Scientist: The target is an N-acetyltransferase from Actinomycetes: MKSDAKVTDAPGARRYEAHVEGRLAGFATYIRTPEMVAFLHTEVDPEFEGRGVGSSLARHALDEARERGQSVLAACPFIAGWIAHHPEYEDLEYRPRSAVSD

The starting nanobody, numbered sequentially along its chain, is: QVQLQESGGGLVQPGGSLRLSCAASGFTVSDYFMSWVRQAPGEGREWVSSISPGGGIIWYADSVKGRFTIARDNVKNTLYLLMDSLKSDDTAVYYCAKFEIDRRGNVKDYWGQGTQVTVSS

A model of the two together, with the target as the first chain:
Amino acid sequence: MKSDAKVTDAPGARRYEAHVEGRLAGFATYIRTPEMVAFLHTEVDPEFEGRGVGSSLARHALDEARERGQSVLAACPFIAGWIAHHPEYEDLEYRPRSAVSD
Amino acid sequence: QVQLQESGGGLVQPGGSLRLSCAASGFTVSDYFMSWVRQAPGEGREWVSSISPGGGIIWYADSVKGRFTIARDNVKNTLYLLMDSLKSDDTAVYYCAKFEIDRRGNVKDYWGQGTQVTVSS
């Protein structure tokens, strides 16, 4: 997918930010430790819908988690759905357990 | 105002058990992503366990999986960490944490004072 979004990590705000032409188009918020990253919420500004902003956020964040050797807790629906449709990232996902299983 | 108060830590021998409590006020525990995080002396914070809003999804770090259980009591508005088969590597201050997303889309976090767990042979 081709996108004009530029994704950067903003560790002070604990989120990845996607900018299009210098404007904040979306973000993915996280909690990070040396061994895992939990994605809590993903948002794309409606003005930028359909321009690959969400996909760029997911790809960049998951690629970086792999580079850092971190497991991913997909607590937000967007990242969870992204991984479900992009099986090359499934190995990163820290497997959730229901409150009643295992 | 949000307050979190951990308790239940102490000195225990290897193989022992403890139950940590996190009494919460100013918010409803079940509405938020809640975590236990620990910090050993001279080290960074290490994530231990999390529970989703509503409690349908629970996560454990590999280092504690099978030994620790996260739970909550909605009547008492309290989060728990049940720790079994404790090892010296589990020695740390244990923190309860609440996370929310503010109006600008940034993570806001709230932490308790922590409770010390010491596992000593």

Colleague: Every structure and binding effect we discuss is computed rather than measured.

Scientist: In the binder's CDR3, D109 forms a salt bridge with target R14. What does D109Q do?

Colleague: It is expected to hurt, and the mutant has no reliable placement on the target. Glutamine is polar but uncharged, so the likely cost is the lost attraction to the arginine.

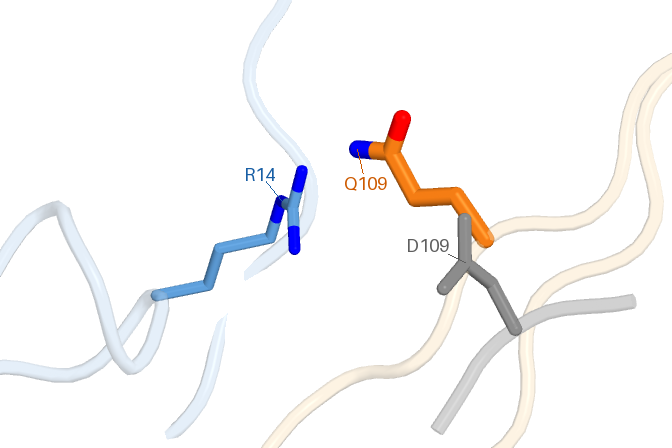
D109Q beside target R14, with the old side chain in gray, the new one in orange and target residues in blue. Here and below, any dashes link polar atoms that lie close in one sampled model; the text follows the consensus of the predictions, so the two can differ.

Scientist: Binder N106 only grazes target A13 and R15. How about N106D?

Colleague: That is predicted to impair binding, and the pose becomes uncertain. An aspartate near an arginine sounds attractive, but it also gives up the amide's ability to donate hydrogen bonds. Such faint contacts don't establish the cause.

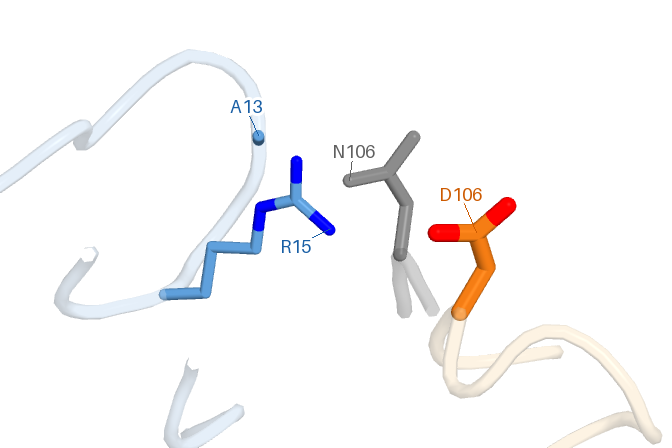
N106D with target A13 and R15.

Scientist: Also in CDR3, F99 rests against target I31. What happens with F99M?

Colleague: By the model, this mutant is less likely to bind, and no clear pose emerges. Methionine is still hydrophobic, but its flexible chain may cover the isoleucine less well than a flat, rigid ring.

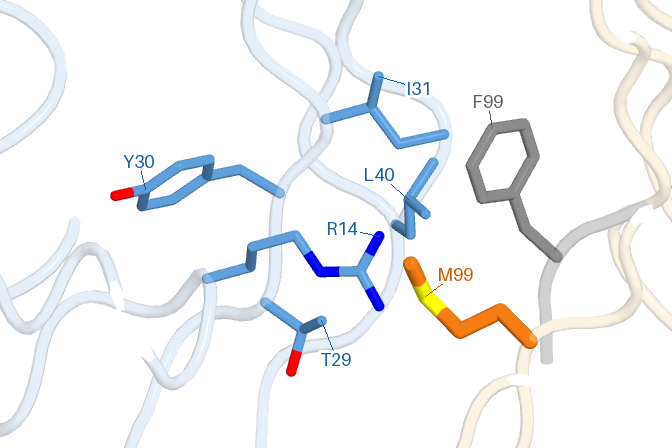
F99M among target R14, T29, Y30, I31 and L40.

Scientist: Binder V107 lies against target R14 and shares a backbone hydrogen bond with it. And V107P?

Colleague: The substitution is expected to hurt, so the starting design remains the incumbent. There is no dependable structure to inspect, but proline lacks a backbone NH and restricts the chain, and either could disturb the pairing with R14.

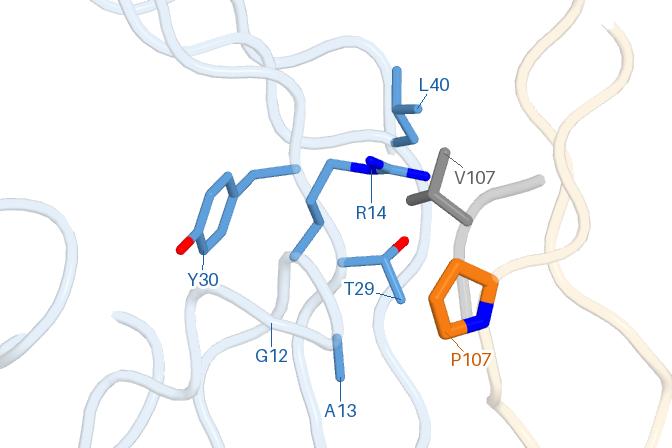
V107P with nearby target residues, including A13, R14 and T29.

Scientist: Back at binder F99 and its contact with target I31, what about F99Y?

Colleague: It is predicted to improve binding greatly, and this mutant becomes the incumbent. Tyrosine keeps a six-membered aromatic ring against I31 and adds a hydroxyl. No new partner appears for that hydroxyl, so the contacts don't explain the size of the gain.

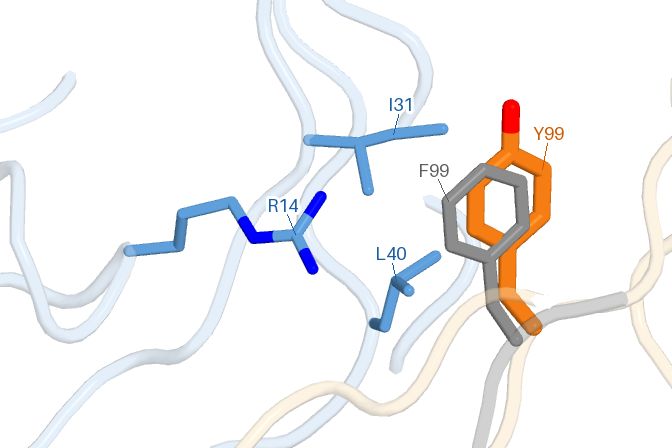
F99Y beside target R14, I31 and L40.

Scientist: With the binder's Y99 now sitting on target I31, how does Y99W compare?

Colleague: The model makes it far less likely to bind and cannot place it with confidence. Tryptophan's double ring may be too bulky here, which suggests that being aromatic is not enough.

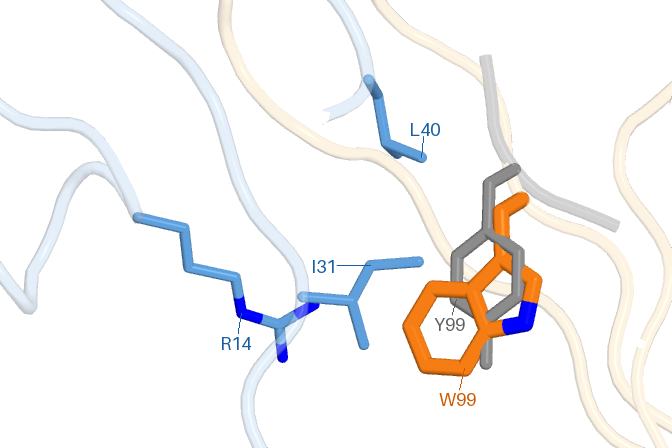
Y99W beside target R14, I31 and L40.

Scientist: In the incumbent's CDR3, G105 has a backbone hydrogen bond to target T29. What does G105N do?

Colleague: It is expected to hurt badly, leaving no trustworthy pose. Glycine can adopt backbone angles that are costly for most residues, and the loop may rely on that freedom to meet T29.

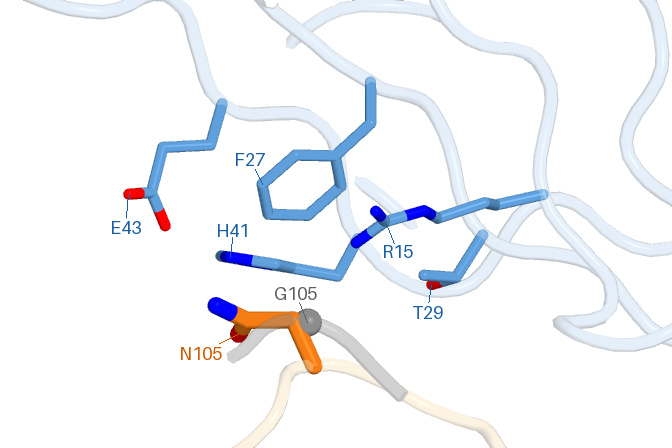
G105N among target R15, F27, T29, H41 and E43.

Scientist: Its neighbor in the binder, R104, has a backbone hydrogen bond to target R15. What about R104K?

Colleague: That is predicted to impair binding. Lysine keeps both the positive charge and the bond to R15, but elsewhere binder Y60 loses a backbone hydrogen bond to target Y94. The binder may sit a little differently, though nothing local shows why.

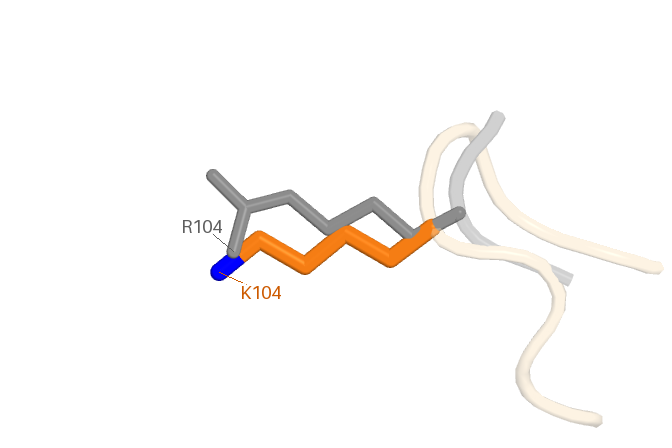
R104K, with no target residue close enough to be drawn.

Scientist: Suppose binder D109, the salt-bridge partner of target R14, takes the substitution D109Y.

Colleague: The mutant is far less likely to bind, by the model, and its position on the target is unresolved. Tyrosine can stack against arginine, but like glutamine it has no negative charge. Together, the two suggest that the carboxylate matters.

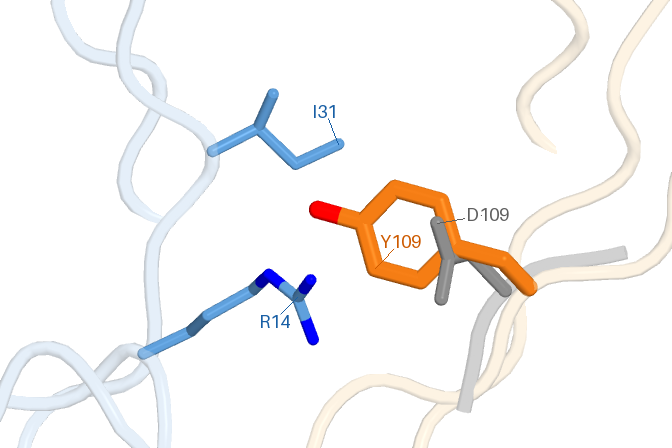
D109Y with target R14 and I31.

Scientist: In the incumbent, V107 touches target R14 and T29 and has its backbone hydrogen bond to R14. How does V107S fare?

Colleague: It is expected to hurt. Serine still touches R14, but the hydrogen bond and the T29 contact are gone. Binder G56 and I58 gain backbone hydrogen bonds with target A99 and R97, respectively, without making up the difference. A small polar side chain probably fills this spot poorly.

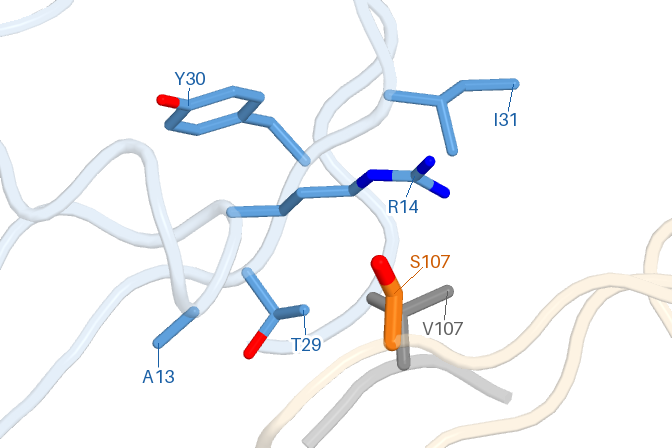
V107S among target A13, R14, T29, Y30 and I31.

Scientist: And G105Y, where the binder's glycine makes the backbone hydrogen bond to target T29?

Colleague: It is predicted to impair binding. The tyrosine reaches target F27, but the T29 bond disappears and binder I101 comes away from target T29 and L40. Gains elsewhere, including a salt bridge from binder R72 to target D102, don't compensate. Replacing glycine seems to upset how the loop lies.

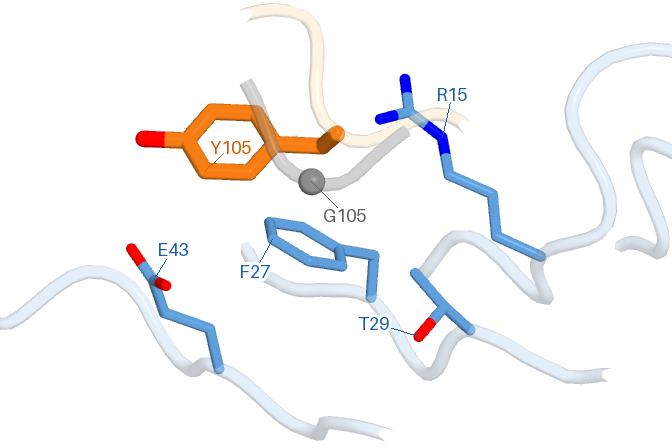
G105Y with target R15, F27, T29 and E43.

Scientist: Binder V107 contacts target T29 and the positively charged R14. What comes of V107E?

Colleague: That is expected to hurt severely, and no convincing pose is found. Despite the nearby arginine, the site appears to prefer nonpolar packing. Partly burying a carboxylate is costly, and binder D109 already offers R14 an opposite charge.

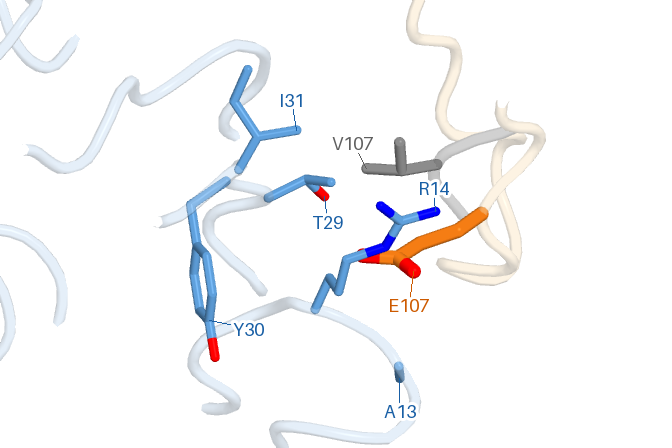
V107E laid onto the earlier design's pose, with target A13, R14, T29, Y30 and I31.

Scientist: Take that same valine, against target R14 and T29. What comes of V107L?

Colleague: By the model, it is more likely to bind, so the incumbent now carries Y99 and L107. Leucine keeps valine's contacts, backbone hydrogen bond included, and extends to target I31. The longer hydrophobic side chain plausibly fills the space better. The pose also shifts, which may contribute: binder I57 gains target L73, binder W59 trades target A75 for M36, and binder W47 leaves M36 and L73. Binder D62 ends up near target E35, a like charge.

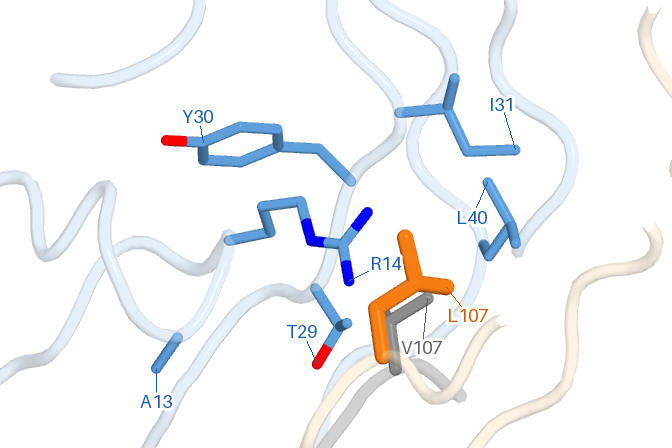
V107L with surrounding target residues, including R14, T29 and I31.

Scientist: In CDR2, binder W59 now hydrogen-bonds to target T33 and lies against M36, A38, L73 and Y94. What does W59S do?

Colleague: It is predicted to impair binding sharply. Serine retains only L73 and Y94, and over in CDR3, L107 loses target I31 and its hydrogen bond to target R14. Binder W47 picks up M36, but the broad indole ring seems to support the whole arrangement in a way serine cannot.

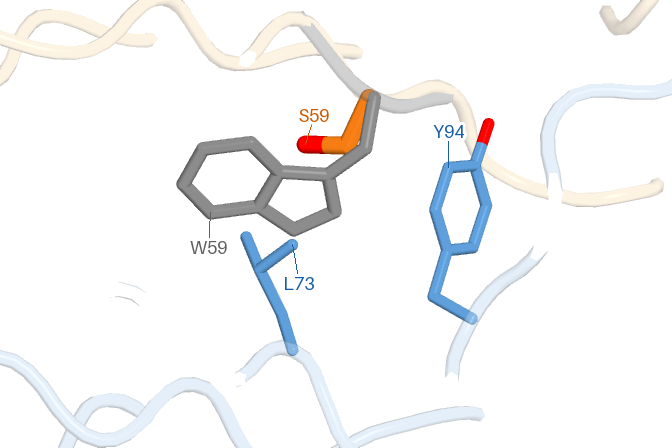
W59S with target L73 and Y94, the old binder laid onto the mutant's pose.

Scientist: Binder I101, in CDR3, nestles against T29, L40 and H41 on the target's strands. How about I101Q?

Colleague: The model rates it much less likely to bind. Glutamine keeps T29 and H41 and adds a hydrogen bond to T29, but loses L40. Binder G105 and L107 also lose their hold on T29. One new polar bond is apparently a poor trade for hydrophobic packing and the neighbors' contacts.

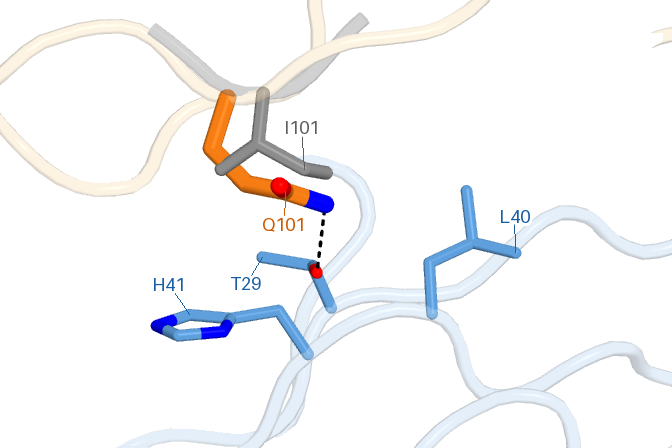
I101Q against target T29, L40 and H41.

Scientist: Returning to binder W59, which spans target T33, M36, A38, L73 and Y94, what about W59L?

Colleague: It is expected to hurt a great deal. Leucine touches only M36 and Y94 and cannot supply the hydrogen bond to T33, while binder L107 again slips off target I31. Hydrophobicity alone seems insufficient, as tryptophan also brings breadth and a ring NH.

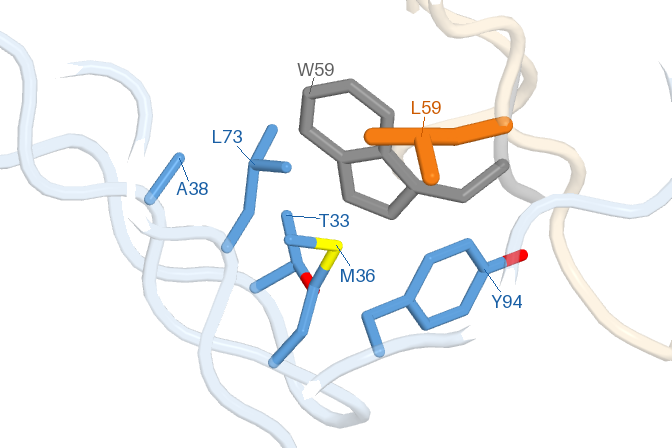
W59L among target T33, M36, A38, L73 and Y94.

Scientist: And I101V, at the binder's contact with target T29, L40 and H41?

Colleague: It is predicted to improve binding greatly, and V101 joins Y99 and L107 in the incumbent. Valine touches the same residues with one carbon fewer. It stays branched and nonpolar and may fit more comfortably, although the unchanged contacts cannot confirm that.

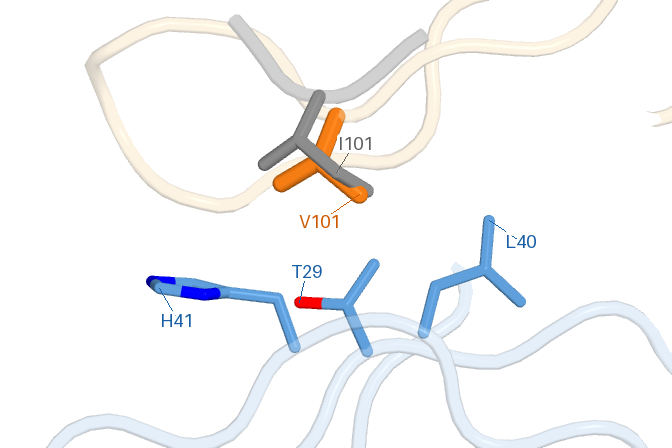
I101V against target T29, L40 and H41.

Scientist: Binder Y99 still rests on target I31. What does reverting it, Y99F, do in this setting?

Colleague: Predicted binding is about the same, so the incumbent keeps tyrosine. Phenylalanine holds the I31 contact, while binder W47 and I57 exchange some target partners. The hydroxyl's earlier advantage therefore seems to depend on context, fading once L107 and V101 are both present.

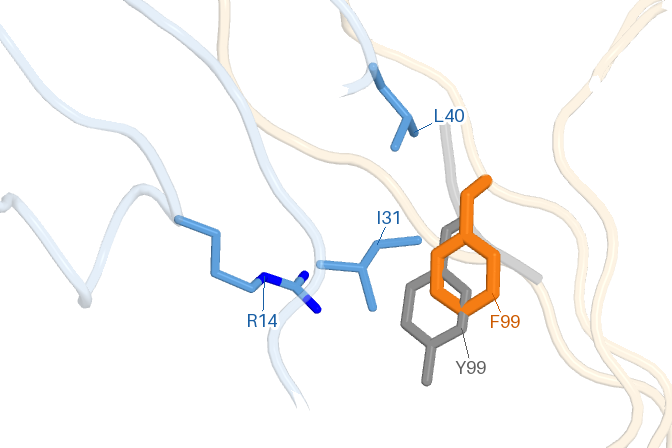
Y99F beside target R14, I31 and L40.

Scientist: Binder G105 retains its backbone hydrogen bond to target T29. What happens with G105D?

Colleague: That mutant is far less likely to bind, by the model, and its pose is uncertain. Asparagine, tyrosine and aspartate differ in size and charge yet all fall short, which points to the loss of glycine itself.

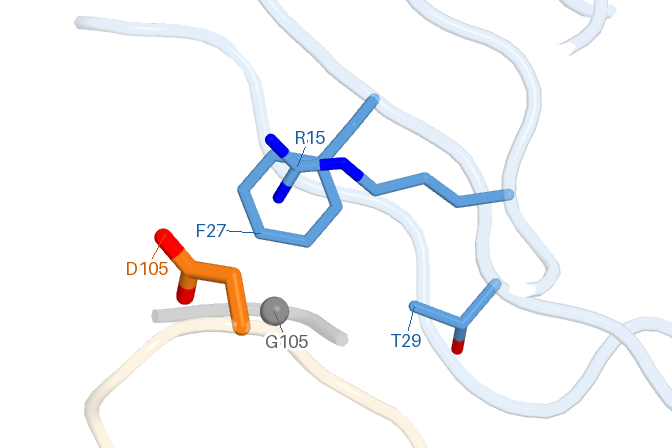
G105D with target R15, F27 and T29.

Scientist: Which design comes out best overall?

Colleague: The one carrying F99Y, I101V and V107L. It is predicted to bind far better than the start, with a confidently modelled interface. Its sequence is: QVQLQESGGGLVQPGGSLRLSCAASGFTVSDYFMSWVRQAPGEGREWVSSISPGGGIIWYADSVKGRFTIARDNVKNTLYLLMDSLKSDDTAVYYCAKYEVDRRGNLKDYWGQGTQVTVSS

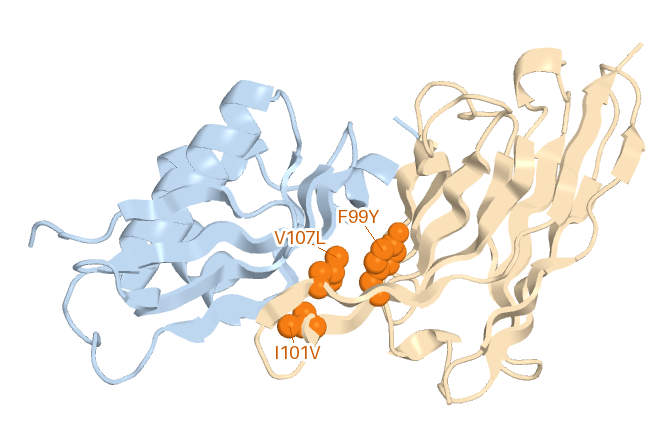
The whole final complex, with the target in pale blue, the binder in pale orange and side chains that differ from the start as orange spheres.

Scientist: So what does this target want from a binder?

Colleague: The predictions favor a CDR3 that lays well-sized, largely nonpolar side chains on the target's strands. That means valine at 101 against target T29, L40 and H41, leucine at 107 across target R14, T29 and I31, and tyrosine at 99 on I31, with phenylalanine comparable in the final setting. Around these, they favor aspartate at 109 for the salt bridge to target R14, glycine at 105 for the backbone bond to target T29, and keeping binder R104 and N106, which both hydrogen-bond to target R15 in the final design.

In CDR2 they favor tryptophan at 59, bonded to target T33 and covering M36 and L73. Binder F33, W47 and I57 add further packing, though no mutant tests them. The predictions argue against polar side chains at 101 or 107, proline at 107, methionine or tryptophan at 99, shrinking 59, removing the charge at 109 and replacing the glycine at 105.